# Fitting a minibinder to a MarR-family regulator

The most distinctive residue of this site was a phenylalanine at the very end of the target's chain, an aromatic ring on a terminal loop beside a largely helical surface. The target was a MarR-family DNA-binding transcriptional regulator from Desulfobacterales, possibly just one domain of it, and its partner was a 90-residue minibinder.

Target sequence: MTTKNIQLKNFELFDNPAFPNRDAKGMIIHLMDLEIGAAIRRRFEAAGAAITPENFMVLGVLAAKNGTHQSQLARLTHKNRHNMTRIIASLEQKGYVQRRSDEGDKRRLLVFLTDAGRAVLEEYAPIVAEFSALLFNGLSEEELKVMQQAHLRILSNLGFKF

Starting binder: MSDEDLDLAALGFLLELISNLPLASKPKLAAIAFDTALGDEDERSAALENMTEEDILAIGEALRRQPNMTDEDEQQLIDFLRRKRREARQ

Predicted structure:
């Protein structure tokens, strides 16, 4: 049983017979995802950013591992192949990434971060860092460790493999 | 702690390393950490099969330099990587 006191007006619907699981854990995760997405989008918009938070995430993955397969980018961002192709094409048009064929399989595309793409990451990284600090404000390191492990176990239950 | 819990903790350590970009000055190690934690099955297997003992120790040292990481955390990640490498080579 969690000791957190969160009052969630929208979860009164969990008394509805259409929701046989009467705890709020799954709905809280879903609400967090929606609220985080809306909040970071507003911060990028207020900064006049030339990229979206979704674009920033793609660039961030490439900064961690340059030359990533397009399929891996799609998996990590939960986008289908066509959506990821459009995102990468837009970033390439802006000069932030380059695509090249994989030498071992010319049907697979490798995506590379350009110097301009790295500069855009550096420009907007402070917004993301400040937002992250806001999100976790008031949580101890012990609470964050427990939360991370619980979330990783949930992903493992859904078939995520490491 | 169960073996599964230890594996998830090691995954968390790798994700911390990836997120903190201190491995940018060592792109080989960054790629190994990334492929181990987030790679597909082929990428993960290749990273683990090709990982040297020097790579493993360097990854552990990079973790230890992170704030609030302990000698025990470092050893836990090293033990995880050694085991996964052994499994991938079988």
């Amino acid at each position: 049983m969690t000791t957190k006191n969160i009052q969630l007006k929208n979860f009164e619907l969990f008394d509805n017979p259409a929701f046989p699981n009467r705890d709020a854990k799954g709905m809280i995760i879903h609400l967090m995802d929606l609220e985080i997405g809306a909040a970071i989008r507003r911060r990028f918009e207020a900064a006049g950013a030339a990229i979206t938070p979704e674009n920033f995430m793609v660039l961030g993955v490439l900064a961690a591992k340059n030359g990533t397969h397009q399929s891996q980018l799609a998996r990590l961002t939960h986008k289908n192949r066509h959506n990821m192709t459009r995102i990468i094409a837009s970033l390439e048009q802006k000069g932030y990434v380059q695509r090249r064929s994989d030498e071992g399989d010319k049907r697979r595309l490798l995506v590379f971060l350009t110097d301009a793409g790295r500069a855009v990451l550096e420009e907007y990284a402070p917004i993301v860092a400040e937002f992250s600090a806001l999100l976790f404000n008031g949580l101890s390191e012990e609470e964050l460790k427990v939360m991370q492990q619980a979330h990783l176990r949930i992903l493992s239950n859904l078939g995520f493999k490491f | 702690m169960s073996d599964e819990d230890l594996d998830l903790a090691a995954l968390g350590f790798l994700l911390e390393l990836i997120s903190n970009l201190p491995l940018a000055s060592k792109p080989k190690l960054a790629a190994i950490a990334f492929d181990t934690a987030l790679g597909d099955e082929d990428e993960r297997s290749a990273a683990l099969e090709n990982m040297t003992e020097e790579d493993i120790l360097a990854i552990g040292e990079a973790l230890r330099r992170q704030p609030n990481m302990t000698d025990e955390d470092e050893q836990q990640l090293i033990d995880f990587l050694r085991r996964k490498r052994r499994e991938a080579r079988q």

Every structure and every change in binding here was computed, and none was measured.

At the start, the binder's first helix laid Leu8, Leu11 and Leu15 against the target's Leu152, while its Glu4 and Asp5 paired with the target's Arg153. Its second helix put Phe34 and Leu38 on a separate patch around the target's Leu76. That terminal phenylalanine, Phe162, touched the binder's Leu8, Leu11 and Arg44. Each round applied a set of binder substitutions to the current lead, the best design up to that point.

## The second helix and its neighbours

Round 1 made L8M+A37K+L38F, and predicted affinity fell steeply relative to the starting design. Leu8 had rested on the target's Leu152, Arg153 and Phe162. Leu38 had covered the target's Leu76, its backbone hydrogen-bonding to Gln72 and Arg75, while Ala37 only grazed the target. The variant had no reliable pose, so its contacts were unknown. Reshaping both leucines may have disturbed both patches at once.

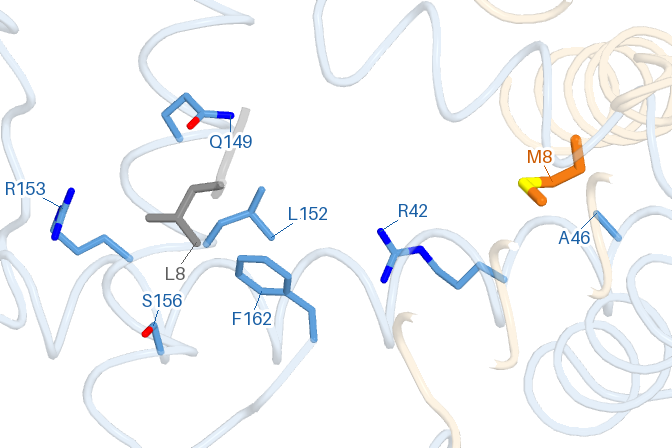
L8M laid onto the earlier pose near the target's Leu152, Arg153 and Phe162, with the old side chain gray, the new one orange and target residues blue. Here and below, any dashes link polar atoms that lie close in one sampled model; the discussion ignores those that don't recur across predictions.

With F34E+T36W+F80R, in round 2, the complex was predicted to form far less readily. Phe34 had nestled among the target's Val61, Ala64, Lys65 and Leu76, a mostly greasy surface poorly suited to glutamate. Thr36 had only brushed the target's Phe162, and Phe80 had no lasting contact. No dependable pose emerged. Losing the ring at 34 was a plausible cause, though arginine at 80 could also have upset the binder's fold.

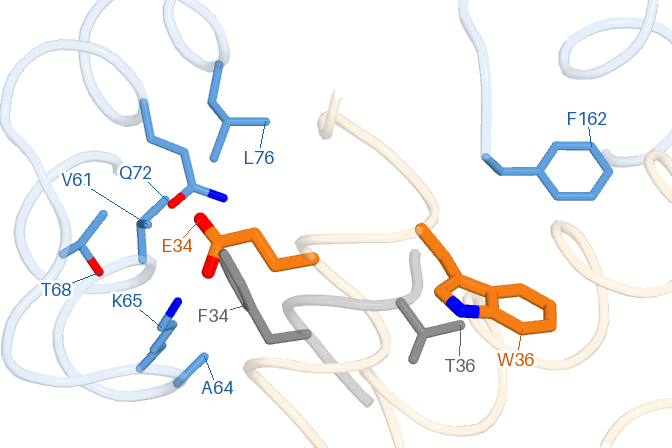
F34E and T36W laid onto the earlier pose, with the target's Val61, Ala64, Lys65, Leu76 and Phe162.

Round 3, E4L+E16S+L38Q, left predicted affinity severely compromised. Leucine could not keep Glu4's salt bridge to the target's Arg153, serine lacked the reach with which Glu16 had bonded to the target's Gln148, and glutamine was a polar replacement for the leucine on the target's Leu76. With no settled pose, any of these remained a candidate.

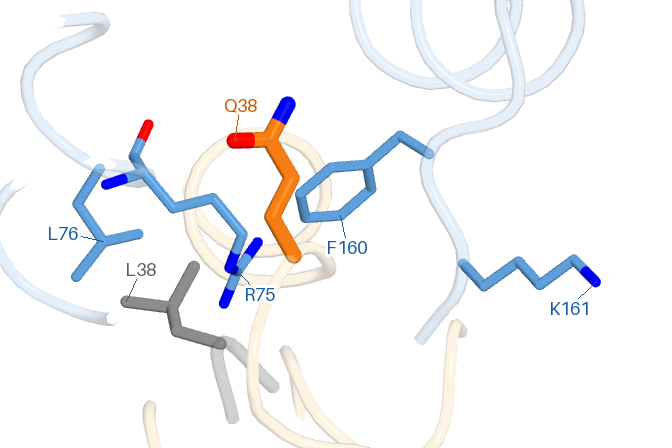
L38Q laid onto the earlier pose beside the target's Arg75 and Leu76.

Round 4 introduced D7V+A37M, and what came out was a large decline in predicted binding. Asp7, in the first helix, had no steady partner, and Ala37 scarcely reached the target's Phe162, so the old contacts did not explain it. Methionine may have needed more room than there was, but the variant could not be placed reliably.

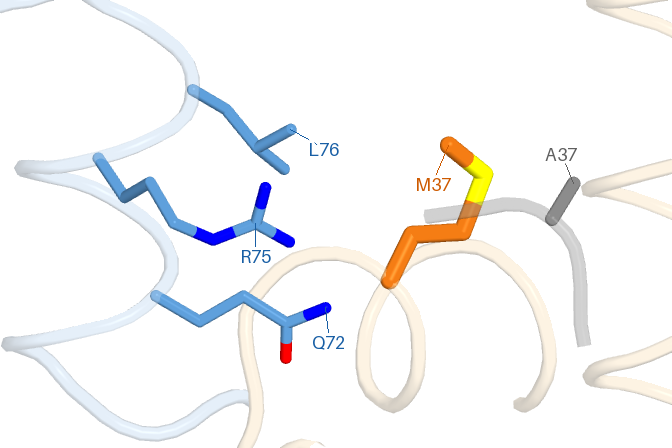
A37M laid onto the earlier pose near the target's Gln72, Arg75 and Leu76.

The short version for round 5, E16A+F34T, was much worse predicted binding, again without a trustworthy pose. Alanine could not make Glu16's hydrogen bond to the target's Gln148, and threonine was probably too small to cover the target's Val61 and Leu76 as Phe34 had. The starting design remained the current lead.

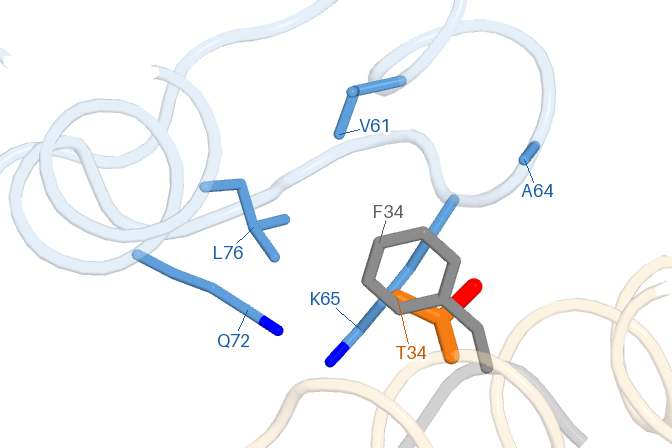
F34T laid onto the earlier pose among the target's Val61, Ala64, Lys65 and Leu76.

## Along the first helix

In round 6, the A9R+S25N variant was predicted to perform better than the current lead, and replaced it. Arg9 kept the backbone hydrogen bond that Ala9 had made to the target's Gln149, and position 25, in a loop, stayed away from the target. The differences lay elsewhere: the binder's Leu11 and Leu38 gained contact with the target's Phe160, and its Leu21 with the target's Ala63. This suggested a shift in seating, with no clear credit to either substitution. The binder's Glu16 lost its hydrogen bond, so that bond appeared dispensable.

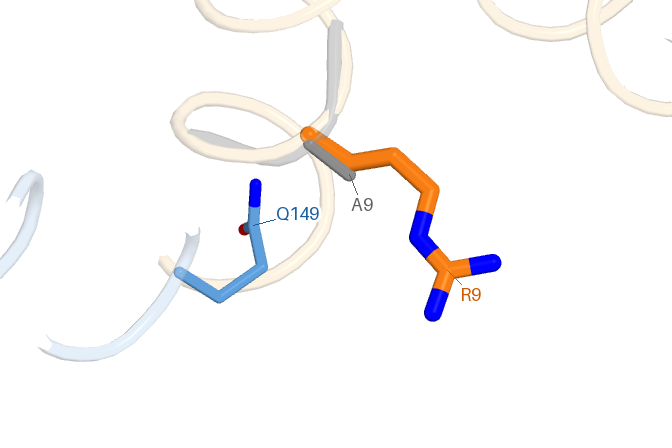
A9R beside the target's Gln149.

For D5G+K84E, in round 7, predicted affinity dropped far below the current lead's, and no credible pose remained. Asp5 had formed a salt bridge with the target's Arg153, whereas Lys84, in the fifth helix, had only skimmed the target's Phe162. Glycine removed that acid and tends to loosen helices, either of which could have mattered.

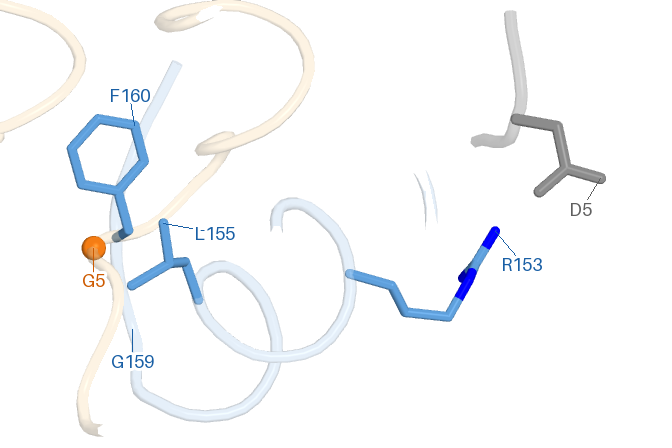
D5G laid onto the earlier pose near the target's Arg153.

When the binder took on L8H+G12W+F34Y in round 8, its complex was expected to form much less readily. Histidine put a more polar group where Leu8 had met the target's Leu152. Tryptophan added great bulk where Gly12 lay close to the target's Gln148 and Leu152, and tyrosine brought a hydroxyl to the target's Val61 and Leu76 patch. Crowding was a reasonable guess, with no firm pose to confirm it.

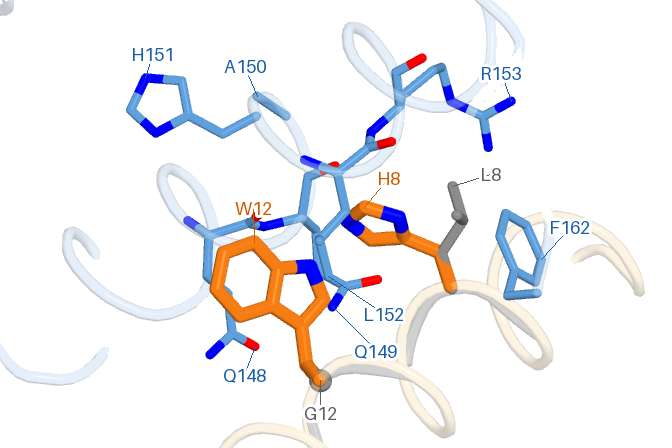
L8H and G12W laid onto the earlier pose near the target's Gln148, Gln149, Leu152 and Arg153.

Round 9, L8N+L21V+D40Q, badly compromised predicted affinity and yielded no convincing pose. Asparagine offered little nonpolar surface to the target's Leu152 and Phe162. Valine shortened a side chain that had rested on the target's Ala63 and Ala64, and glutamine neutralized a loop acid at the fringe of the target's Arg75. Thinner packing may have been the cost.

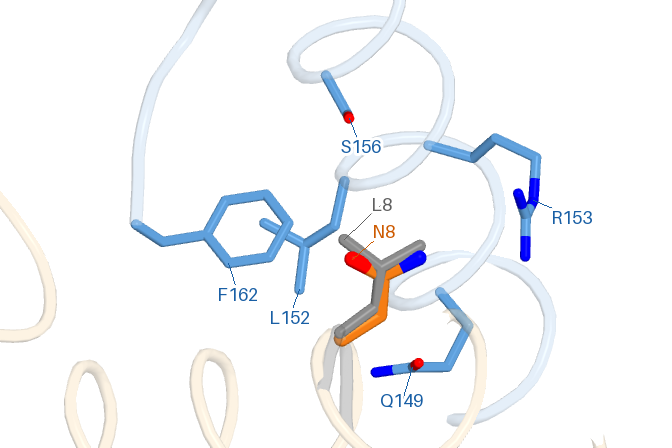
L8N laid onto the earlier pose beside the target's Leu152, Arg153 and Phe162.

Introducing L8R+A31S+A37E in round 10 brought a sharp decline in predicted binding, and the pose became uncertain. Arginine placed a positive charge where Leu8 had leaned on the target's Arg153, inviting repulsion. Ala31 had only lightly touched the target's Lys65, and Ala37 its Phe160 and Lys161. Still, every larger residue tried at 37, whether basic, nonpolar or acidic, had now appeared in a much weaker prediction.

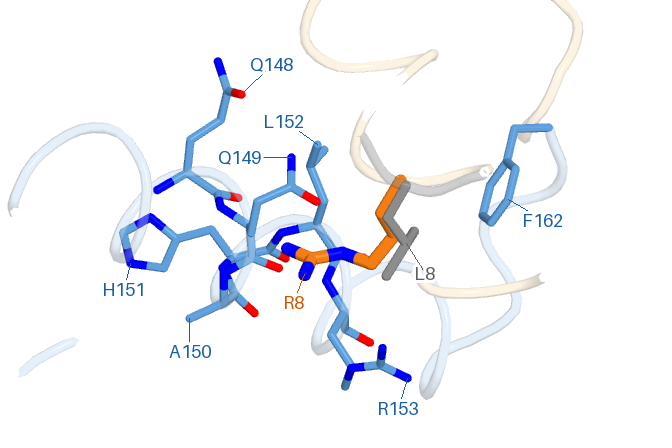
L8R laid onto the earlier pose near the target's Gln149, Leu152, Arg153 and Phe162.

## Around the target's C-terminal end

Round 11, L8I+R44E, came down to likely worse binding. Ile8 still met the target's Leu152 and Arg153, but lost Leu8's contact with Phe162 and its backbone hydrogen bond to Gln149. In the third helix, Arg44 had bonded to the backbone of the target's Lys161 and lain against Lys161 and Phe162; Glu44 held on to nothing. The binder's Leu11 also left the target's Leu152 and Phe160, although its Glu41 picked up Lys161. An acid was presumably a poor match for the chain's end, but the two substitutions could not be separated.

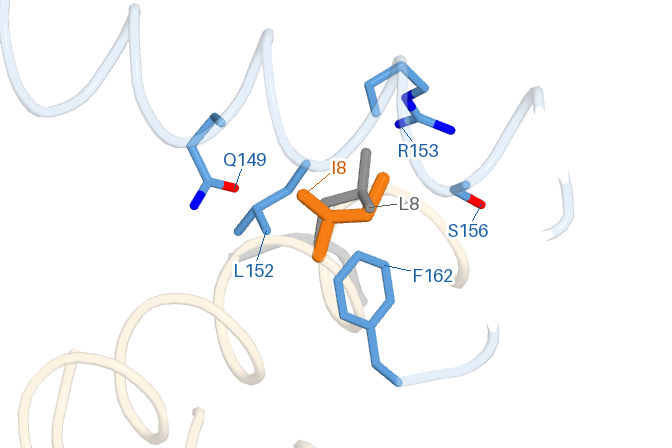
L8I beside the target's Gln149, Leu152, Arg153 and Phe162.

Round 12's L8Y+A30S+S45Q variant outperformed the current lead in the prediction and took its place. Tyr8 gave up the target's Phe162 and the backbone bond, but spread across Gln149, Leu152, Arg153 and Ser156, and hydrogen-bonded to Ser156. A broad ring with a polar tip seemed to suit that mixed surface. Ser30 bonded to the backbone of the target's Ala64, which Ala30 had merely grazed, while position 45 remained out of contact. The binder's Arg9 traded its backbone bond for a salt bridge to the target's Glu142, and its Phe13 reached the target's Lys145. Both new hydroxyl groups may have contributed.

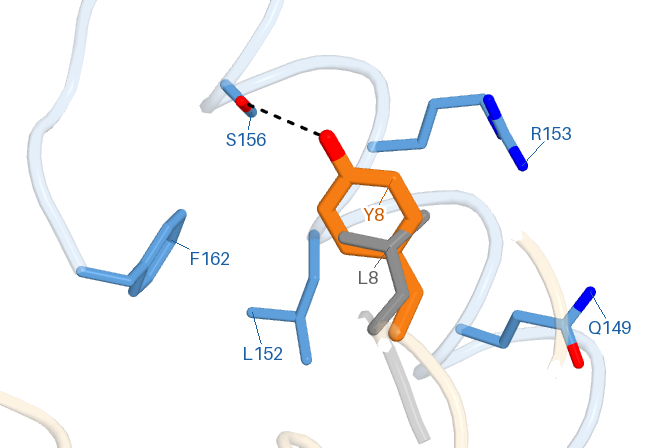
L8Y among the target's Gln149, Leu152, Arg153, Ser156 and Phe162.

For D40E+R44K, in round 13, predicted affinity rose, and both substitutions were carried forward. Glu40 kept the salt bridge that Asp40 had by then formed with the target's Arg108. Lys44 kept Arg44's hydrogen bond to the backbone of the target's Phe162, though it no longer lay against that residue. Both charges were preserved with altered geometry, and the contacts offered no clear reason for the gain.

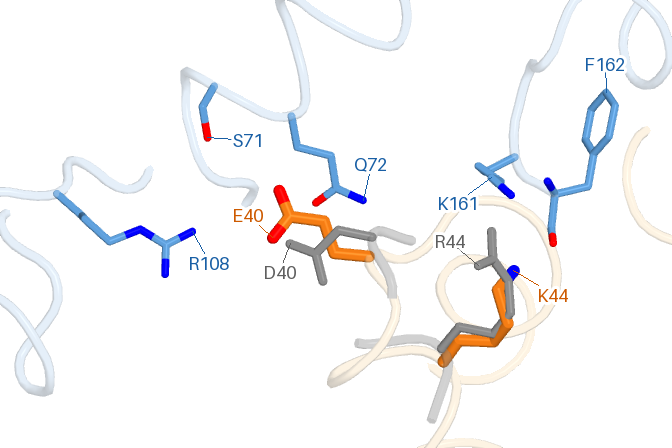
D40E and R44K with the target's Gln72, Arg108, Lys161 and Phe162.

## The Val61 patch and the interface rim

With G12I+I18K+F34W, in round 14, the complex was predicted to form far less readily, with no secure pose. Isoleucine enlarged position 12 beside the target's Gln148 and Leu152, and lysine put a charge at position 18, just next to the target's Ala64. Tryptophan enlarged the ring on the target's Val61 and Leu76. That patch may have fitted phenylalanine closely, although Phe34 was never changed alone.

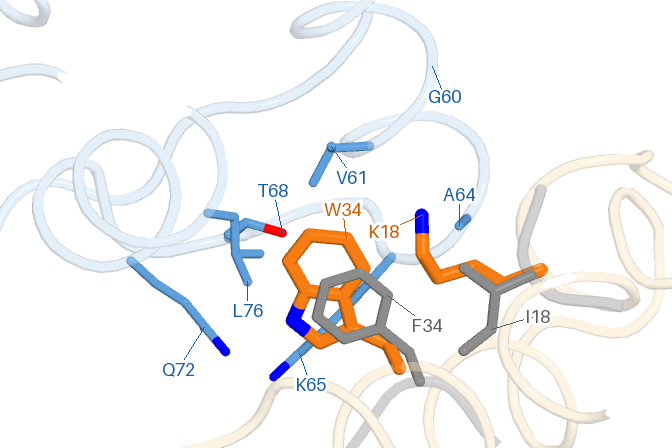
F34W and I18K laid onto the earlier pose near the target's Val61, Ala64, Lys65 and Leu76.

Round 15, L6K+T36V+N68G, improved predicted affinity and became the current lead. Positions 6 and 36 had no steady target contact before or after. The binder's Gly68 kept a backbone hydrogen bond to the target's Lys145 but shed Asn68's packing and hydrogen bond with the target's Glu141. The contacts did not account for the improvement; glycine may simply have suited that loop.

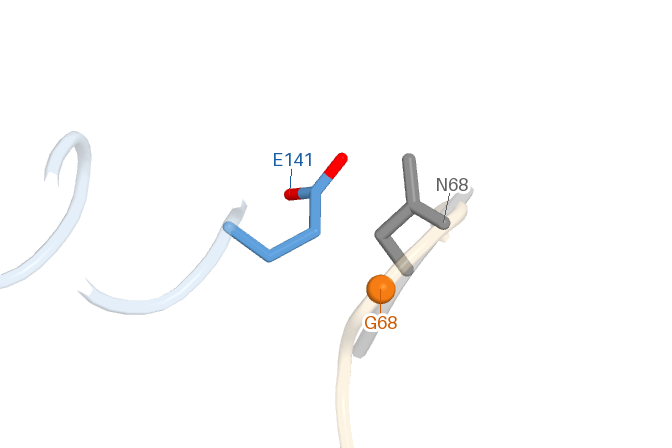
N68G beside the target's Glu141.

## The whole interface

That design was the best overall, carrying L6K+L8Y+A9R+S25N+A30S+T36V+D40E+R44K+S45Q+N68G. It was predicted to bind far better than the start, with a confidently modelled interface.

Final binder: MSDEDKDYRALGFLLELISNLPLANKPKLSAIAFDVALGEEDEKQAALENMTEEDILAIGEALRRQPGMTDEDEQQLIDFLRRKRREARQ

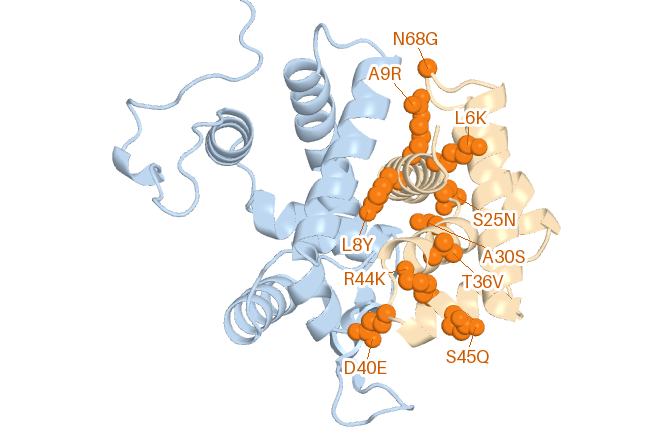
The final complex, with the target pale blue, the binder pale orange and side chains that differ from the start as orange spheres.

So what did this target want? Since substitutions always came in groups, the answer was an inference. The predictions favored two packed patches. On the target's Leu152 helix, they favored tyrosine at binder position 8, reaching the target's Ser156, supported by leucines at 11 and 15. On the target's Val61 and Leu76 patch, they favored keeping the binder's Phe34 and Leu38, with Ser30 bonding to the target's backbone nearby.

Around those patches, the favored design matched charges. It set acids at binder positions 4 and 5 against the target's Arg153, at 35 and 43 against Lys65, at 40 against Arg108 and at 73 against Lys145. The binder's Arg9 paired with the target's Glu142, despite the like charge of Lys145 close by, and its Lys44 held the backbone of the target's Phe162.

The predictions argued against enlarging the binder's Gly12 or Ala37, replacing its Phe34 or Leu38, removing its acids at 4 and 5, or making position 44 acidic. At position 8, only tyrosine among the replacements tried appeared in a design predicted to bind better.